User: The target is a ricin B lectin domain-containing protein from Kibdelosporangium.

Target sequence: MRRRILAVTALLLLSLTSTAKADPPSPPTGLAYQGRVAHCATKAGEGLFHQVFVQSCTMQGTNANQYWMLYMLHAPDIYQIRNDRGDGTGRCMEVQDASQKDGAGIRAEPCDPRKFNQMWRVNVYEWQPWAYVAVHSGKCLAYNPSGTVWAIQSTCTSSTRWDPIALRP

Starting nanobody sequence: QVQLVESGGGLVQAGGSLRLSCAASGSISSIYIMGWYRQAPGKERELVAAIILSSGYLYYADSVKGRFTISRDNAKNTVYLQMNSLKPEDTAVYYCAAFPSDRNGFYWGQGTQVTVSS

In silico complex, binder last:
Amino acid sequence: MRRRILAVTALLLLSLTSTAKADPPSPPTGLAYQGRVAHCATKAGEGLFHQVFVQSCTMQGTNANQYWMLYMLHAPDIYQIRNDRGDGTGRCMEVQDASQKDGAGIRAEPCDPRKFNQMWRVNVYEWQPWAYVAVHSGKCLAYNPSGTVWAIQSTCTSSTRWDPIALRP
Amino acid sequence: QVQLVESGGGLVQAGGSLRLSCAASGSISSIYIMGWYRQAPGKERELVAAIILSSGYLYYADSVKGRFTISRDNAKNTVYLQMNSLKPEDTAVYYCAAFPSDRNGFYWGQGTQVTVSS
Repeated sequence: MRRRILAVTALLLLSLTSTAKADPPSPPTGLAYQGRVAHCATKAGEGLFHQVFVQSCTMQGTNANQYWMLYMLHAPDIYQIRNDRGDGTGRCMEVQDASQKDGAGIRAEPCDPRKFNQMWRVNVYEWQPWAYVAVHSGKCLAYNPSGTVWAIQSTCTSSTRWDPIALRP
Repeated sequence: QVQLVESGGGLVQAGGSLRLSCAASGSISSIYIMGWYRQAPGKERELVAAIILSSGYLYYADSVKGRFTISRDNAKNTVYLQMNSLKPEDTAVYYCAAFPSDRNGFYWGQGTQVTVSS
């Protein structure tokens, strides 16, 4: 009995941590809209309800609010996007109010693996830039440079893509 | 291409039950999430229930927990929504959606009307 339970637990843990073939992305990175170093996803402070906005990437890696990491929830490609430098303590990107609309804002909220509006599909084996698709709505993480500074969800296009980029000297 | 065909909608009295079906056809090998959405007149479409096919994970909106059950028939790529203890506020057009691995965004069905009379 204990061997079967341990084997099942080990198999489940291996499945949850991804297979060797589906390795997670690089360590915590910046998230640059269309690969542009002027456009990093950035978590705001509590006074702005931890909304995600876009500003110039701090390439020295000194802005902890610009670090994002994918934590797999469901194999092979469903993740939480966590404001995190690798210790697993950060907040997760969430579409505000689980909205189905274009233009809905993105907040970093306490991570909850049961919330569909914190689940994002990312195909990390495709060429960058990647689409970050909100599972609950089918819409993409996006940013309108001619609009407000806020990250939003929007209907997916060839433009609604982001590059994970190194933020270290 | 994926085609989604809903069935099972109709008129039912409050407290009654309906079972919706959604059959997926076409390039279905890439589908790994299916869900039910609903839209009442004048309201935003909302997610009702979903299943992640690879893990078996089930999601339900708070407004339907304990009353609705999503399930699948693996052999037929069909998902069902069993709706029990129906209330007038469940009245809406119900849409099936499928999330394939080979594109971004959903495939949508045509919708089926559910009307719950008091």

Model: All structures and binding effects discussed here come from computation rather than measurement.

User: Numbering each chain sequentially, what do Y57→R and Y59→F do in the nanobody's CDR2?

Model: They are expected to hurt badly. Both tyrosines lie against target F116, and Y57 also touches H74 and M119 and hydrogen-bonds to the R114 backbone. The variant cannot be placed reliably on the target. A charged side chain may suit this largely nonpolar patch poorly, but either mutation could be responsible.

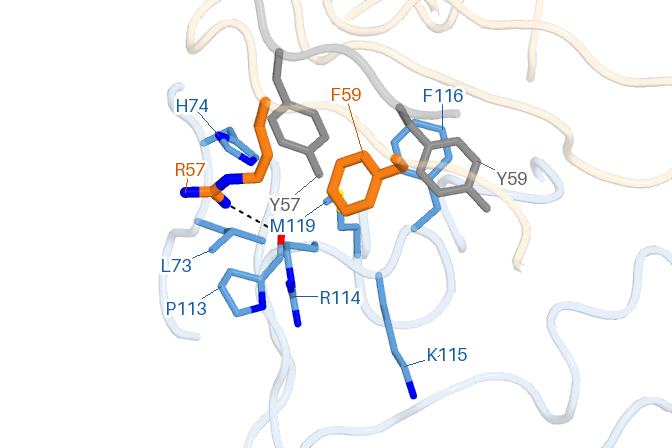
Y57→R and Y59→F near target H74, R114, F116 and M119, with old side chains gray, new ones orange and target residues blue. Only one of the repeated predictions is pictured each time, with dashes for its possible hydrogen bonds; only those that persist from model to model count as bonds in the text.

User: What about Y57→H with F106→L in CDR3?

Model: This pair is also expected to hurt a great deal, and its binding position is uncertain. Histidine offers a smaller, more polar ring at 57, while leucine removes the ring resting on the target's H136, S137 and G138 loop. Either could cost packing.

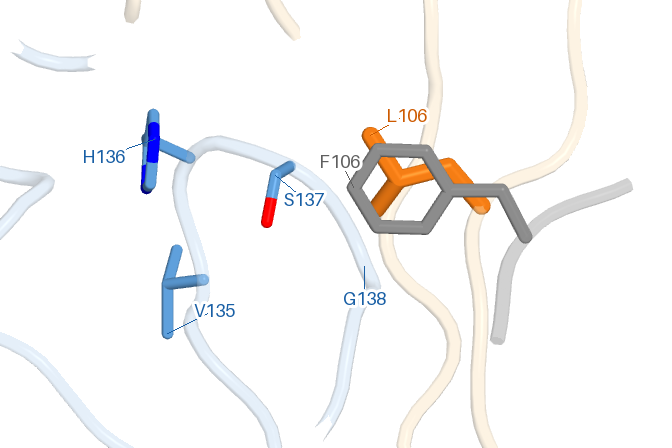
F106→L beside target H136, S137 and G138.

User: And Y57→F with F99→Y?

Model: Expect these to hurt severely. No dependable complex emerges, although only hydroxyl groups change. Binder position 57 loses the group able to bond to the target's R114 backbone, and CDR3 position 99 gains one where it meets target R121, V133 and V135. This trial cannot separate the two effects.

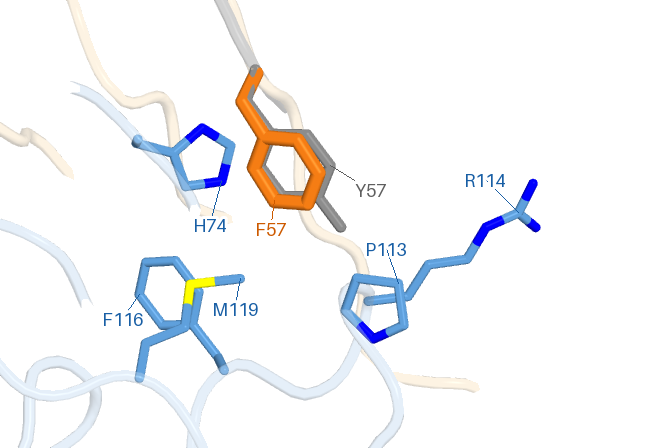
Y57→F near target H74, R114, F116 and M119.

User: What happens with M34→V in CDR1?

Model: It is expected to help, and it becomes the template, the best design so far and the basis for further mutations. Neither side chain keeps in contact with the target, and binder Y32 loses its packing against target D77, so the contacts don't explain the gain. Valine might alter how the loop is supported.

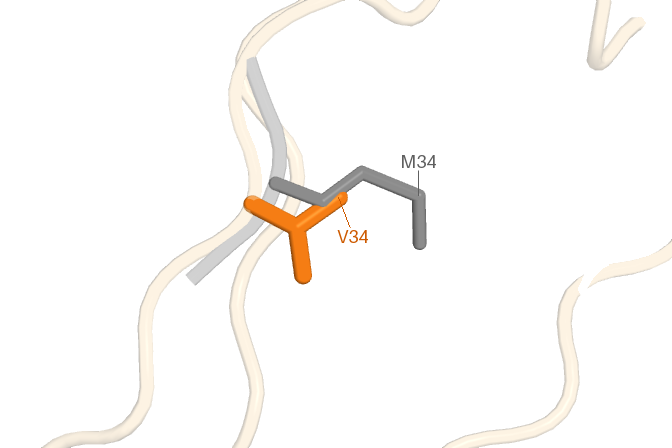
M34→V, with no target residue close enough to draw.

User: How does A50→I in CDR2 fare?

Model: On its own, it is expected to hurt heavily. Binder A50 sits against target F116, and with isoleucine there is no trustworthy placement. Alanine's methyl group probably fills the available space, leaving no room for a branched side chain.

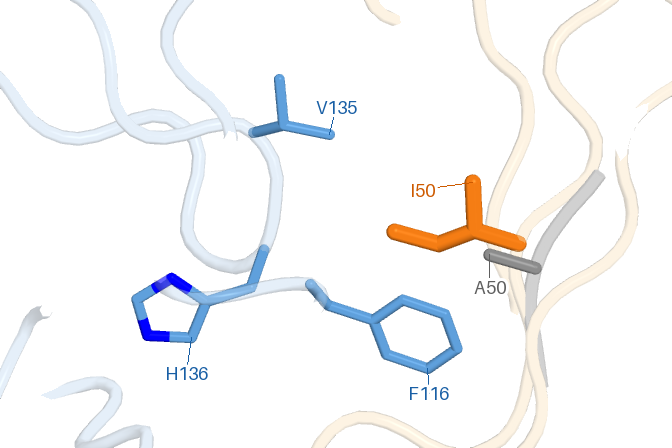
A50→I near target F116, V135 and H136.

User: Suppose I33→R in CDR1 is combined with F99→Y.

Model: That is expected to hurt substantially. Binder I33 touches target I78 and V135, and F99 shares V135, so both mutations bring polar groups to a hydrophobic surface. The resulting complex is too uncertain to interpret. F99→Y has now appeared in two poor variants, though never alone.

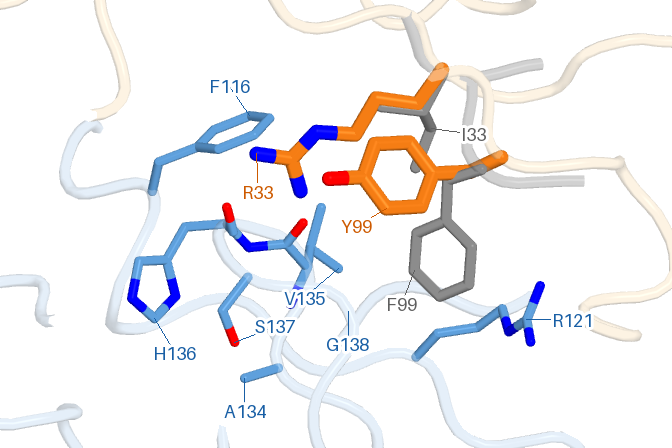
I33→R and F99→Y, laid onto the earlier design's pose, near target F116, R121 and V135.

User: What about F99→L and S101→R, both in CDR3?

Model: Together they are expected to help, and both enter the template. Leucine keeps target R121 and V133 but lets go of V135. Serine only grazes target R121, whereas arginine reaches P76. Elsewhere, binder Y32 settles against target D77 again, and framework E44 trades hydrogen bonds to target S99 and Q100 for a salt bridge with target K101. Arginine's reach and charge may suit the area near D77, but neither mutation can claim the gain alone.

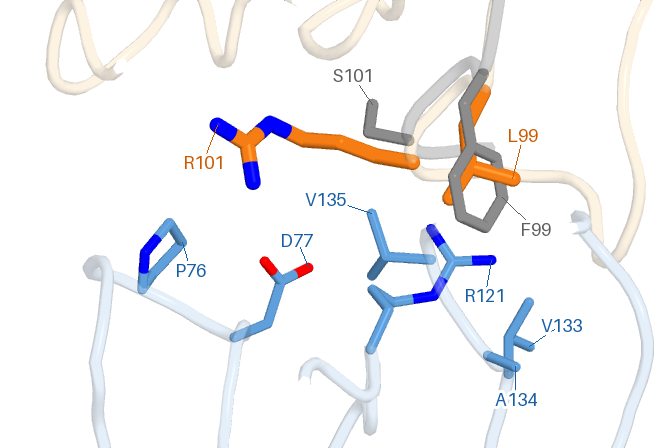
F99→L and S101→R near target P76, D77, R121 and V133.

User: How about A50→F with F106→T?

Model: The combination is expected to hurt greatly, leaving no credible binding arrangement. Phenylalanine adds bulk where binder A50 meets target F116, which fits the crowding suspected with isoleucine. Threonine also removes the ring covering target S137 and G138, so there are two plausible causes.

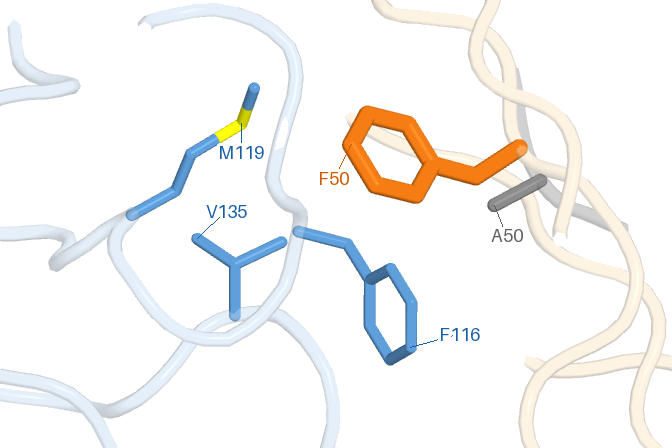
A50→F near target F116, M119 and V135.

User: And Y57→W with F106→N?

Model: These are expected to hurt sharply. Tryptophan touches target H74, R114, F116 and M119 but lacks the backbone hydrogen bond. Asparagine replaces packing on target S137 and G138 with a bond to the S137 backbone. Binder Y32, I33 and L99 gain packing, yet Y32 loses target D77 and binder N104 loses its bond to target R121. The new contacts apparently fail to make up for those lost.

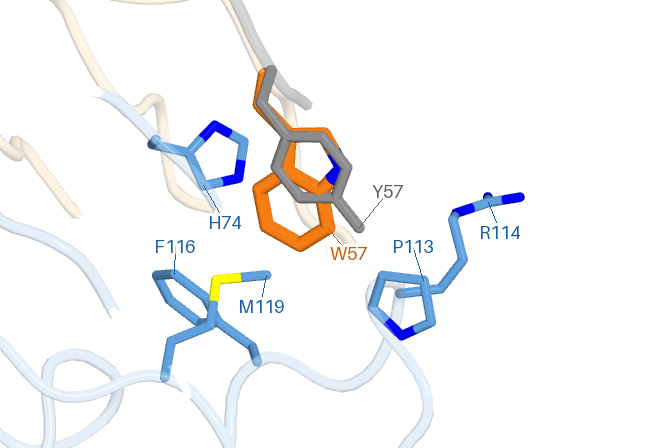
Y57→W near target H74, R114, F116 and M119.

User: What if Y32→R in CDR1 accompanies Y57→H?

Model: The pair is expected to hurt. Arginine forms a salt bridge with target D77 and bonds to the A75 backbone, but gives up tyrosine's contact with I78. Histidine keeps target H74 and F116 while losing M119 and the R114 bond. The reduced hydrophobic coverage may outweigh the salt bridge.

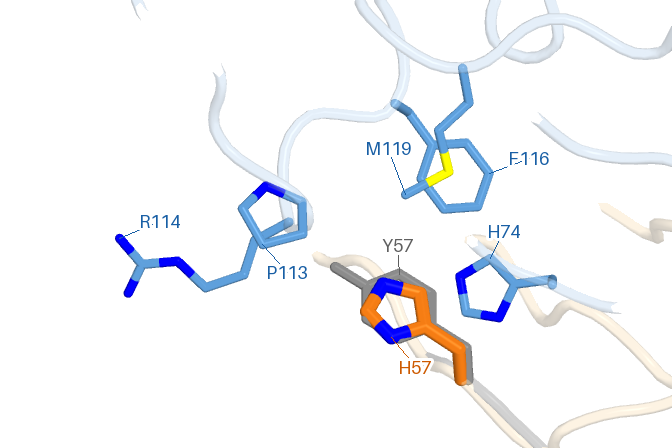
Y57→H near target H74, R114, F116 and M119.

User: What do Y32→F and R101→K do?

Model: Conservative as they are, they are expected to hurt. Phenylalanine rests on target P76 and D77, without tyrosine's hydrogen bond to D77 or its contact with I78. Lysine leaves target P76 and only brushes D77 and R121. Positive charge alone may not suffice at binder position 101, though the other mutation clouds that inference.

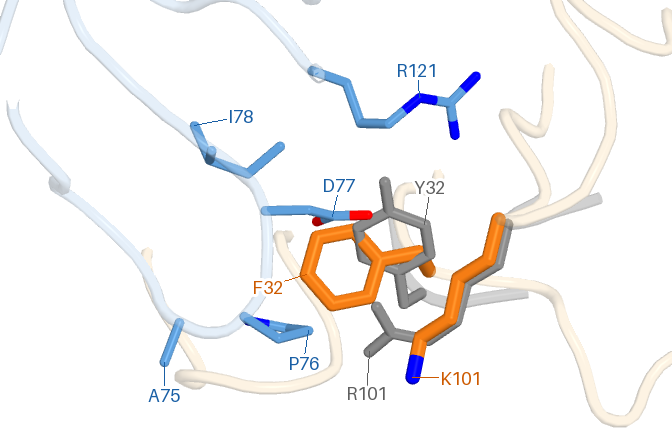
Y32→F and R101→K near target P76, D77, I78 and R121.

User: And F106→P by itself?

Model: Proline is expected to hurt badly, and the nanobody's placement becomes unreliable. It removes the flat ring lying over target S137 and G138 and also restricts the CDR3 backbone. Either effect could explain the result.

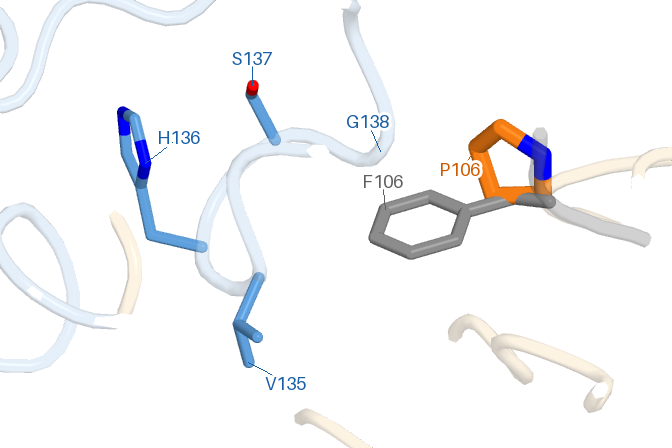
F106→P beside target H136, S137 and G138.

User: What about R101→E with F106→N?

Model: Those are expected to hurt severely, with no convincing complex to inspect. Glutamate replaces the arginine touching target P76 and could be repelled by neighboring D77. Asparagine again removes the ring at binder position 106, a loss shared by several poor variants.

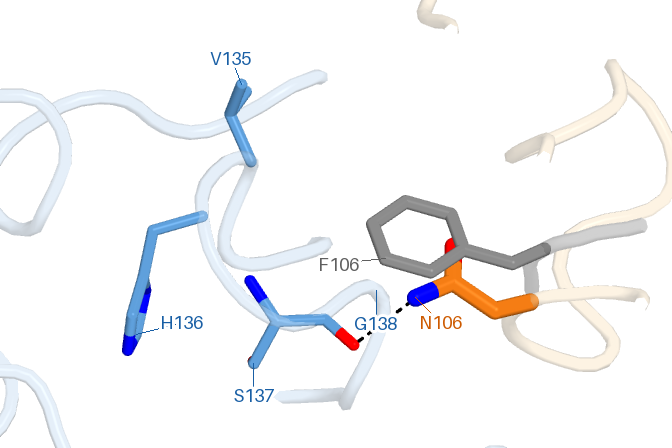
F106→N beside target H136, S137 and G138.

User: How do Y32→A and Y57→F fare together?

Model: They are expected to help, and the template takes both. Alanine gives up tyrosine's contacts with target D77 and I78. Phenylalanine touches target H74, R114 and M119, without the backbone bond or the F116 contact. These mostly lost contacts don't explain the gain. Since Y57→F is tolerated here, F99→Y looks the likelier culprit in their earlier pairing, although the template differs.

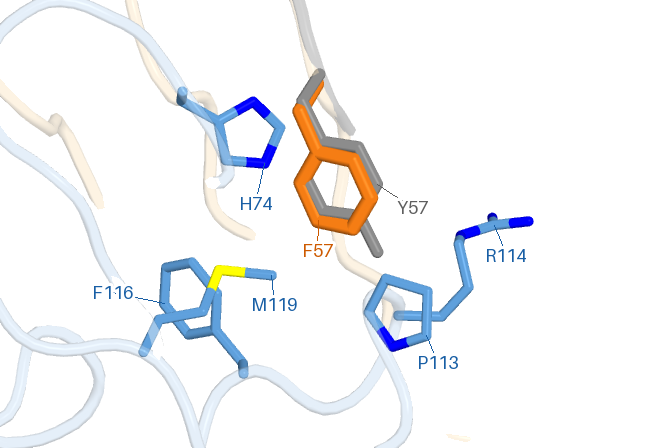
Y57→F near target H74, R114, F116 and M119.

User: What does I33→M do?

Model: This mutation is expected to help and is carried forward. Isoleucine touches target I78 and V135, while methionine keeps V135 and reaches F116 instead of I78. Binder L99 also regains target V135. A longer, flexible nonpolar chain probably fits this hydrophobic surface better.

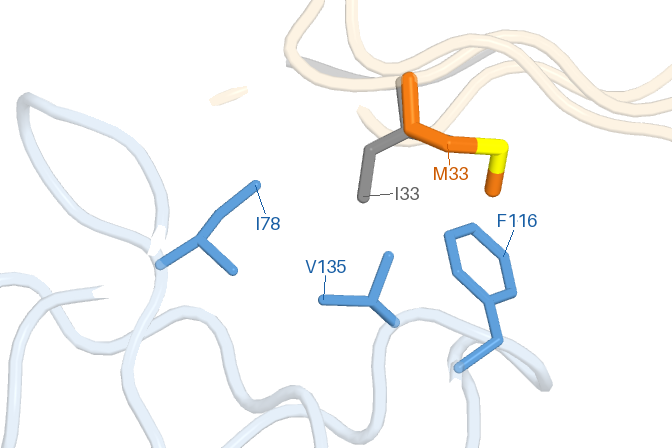
I33→M near target I78, F116 and V135.

User: What if the tyrosine is restored with F57→Y?

Model: It is expected to make little difference, so the template keeps phenylalanine. Both rings now touch target H74, R114, F116 and M119, and tyrosine adds the bond to the R114 backbone. That bond seems dispensable, perhaps because it only repays the cost of taking the hydroxyl out of water. This also hints that Y32→A drove the earlier paired gain.

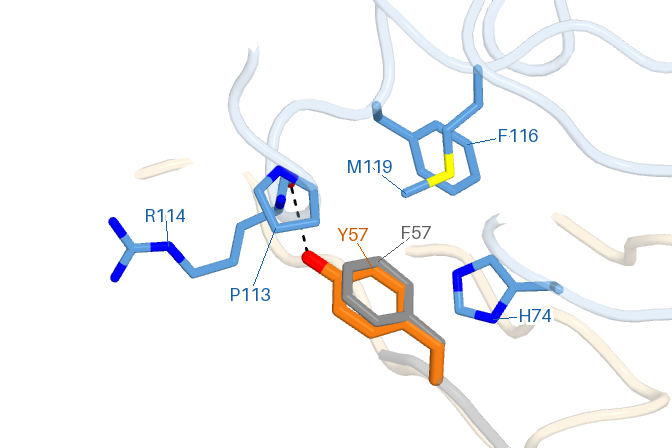
F57→Y near target H74, R114, F116 and M119.

User: And I52→L with F57→R, both in CDR2?

Model: They are expected to hurt, so neither is kept. Both new residues touch target H74 and F116, but leucine loses I78 and arginine loses R114 and M119. Binder L47 gains target H136, while binder M33 and L99 lose target F116 and V133, respectively. Looser hydrophobic packing is a plausible cause, with the blame unresolved.

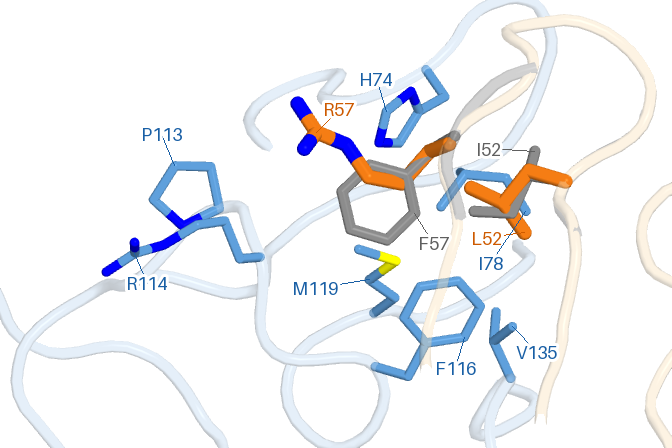
I52→L and F57→R near target H74, I78, F116 and M119.

User: Which design is best overall?

Model: The template carrying Y32→A, I33→M, M34→V, Y57→F, F99→L and S101→R is expected to bind far better than the start, and its interface is predicted with confidence.

Final sequence: QVQLVESGGGLVQAGGSLRLSCAASGSISSIAMVGWYRQAPGKERELVAAIILSSGFLYYADSVKGRFTISRDNAKNTVYLQMNSLKPEDTAVYYCAALPRDRNGFYWGQGTQVTVSS

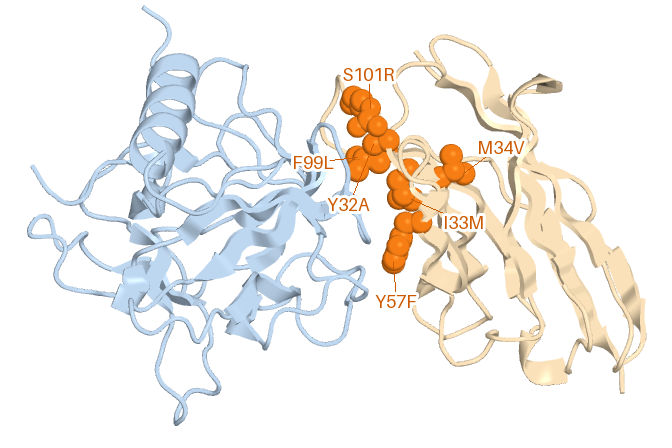
The final complex, with the target pale blue, the binder pale orange and side chains that differ from the start as orange spheres.

User: What does this target want from a binder?

Model: The predictions favor close nonpolar packing around target F116, supplied by binder M33, L47, A50, I52, F57 and Y59. Position 50 does best small, 33 prefers methionine to isoleucine, and 57 takes phenylalanine or tyrosine to cover target H74 and M119 as well. In CDR3, they favor L99 against target R121, V133 and V135, and the F106 ring over target H136 to G138.

Polar contacts complete the modelled interface. Binder R101 forms a salt bridge with target D77, and binder E44 with target K101. Target R121 bonds to binder N104 and the backbones of P100 and R103, while binder Y37, S54 and S55 bond to target H136, A75 and H74, respectively. Apart from R101, these binder residues are untested by mutation. Alanine at 32 and valine at 34 are favored without lasting target contact.

The predictions argue against bulk at binder position 50 and proline at 106. With less certainty, because the mutations come in pairs, they also disfavor other replacements for F106, arginine at 33, arginine, histidine or tryptophan at 57, tyrosine at 99, and lysine or glutamate at 101.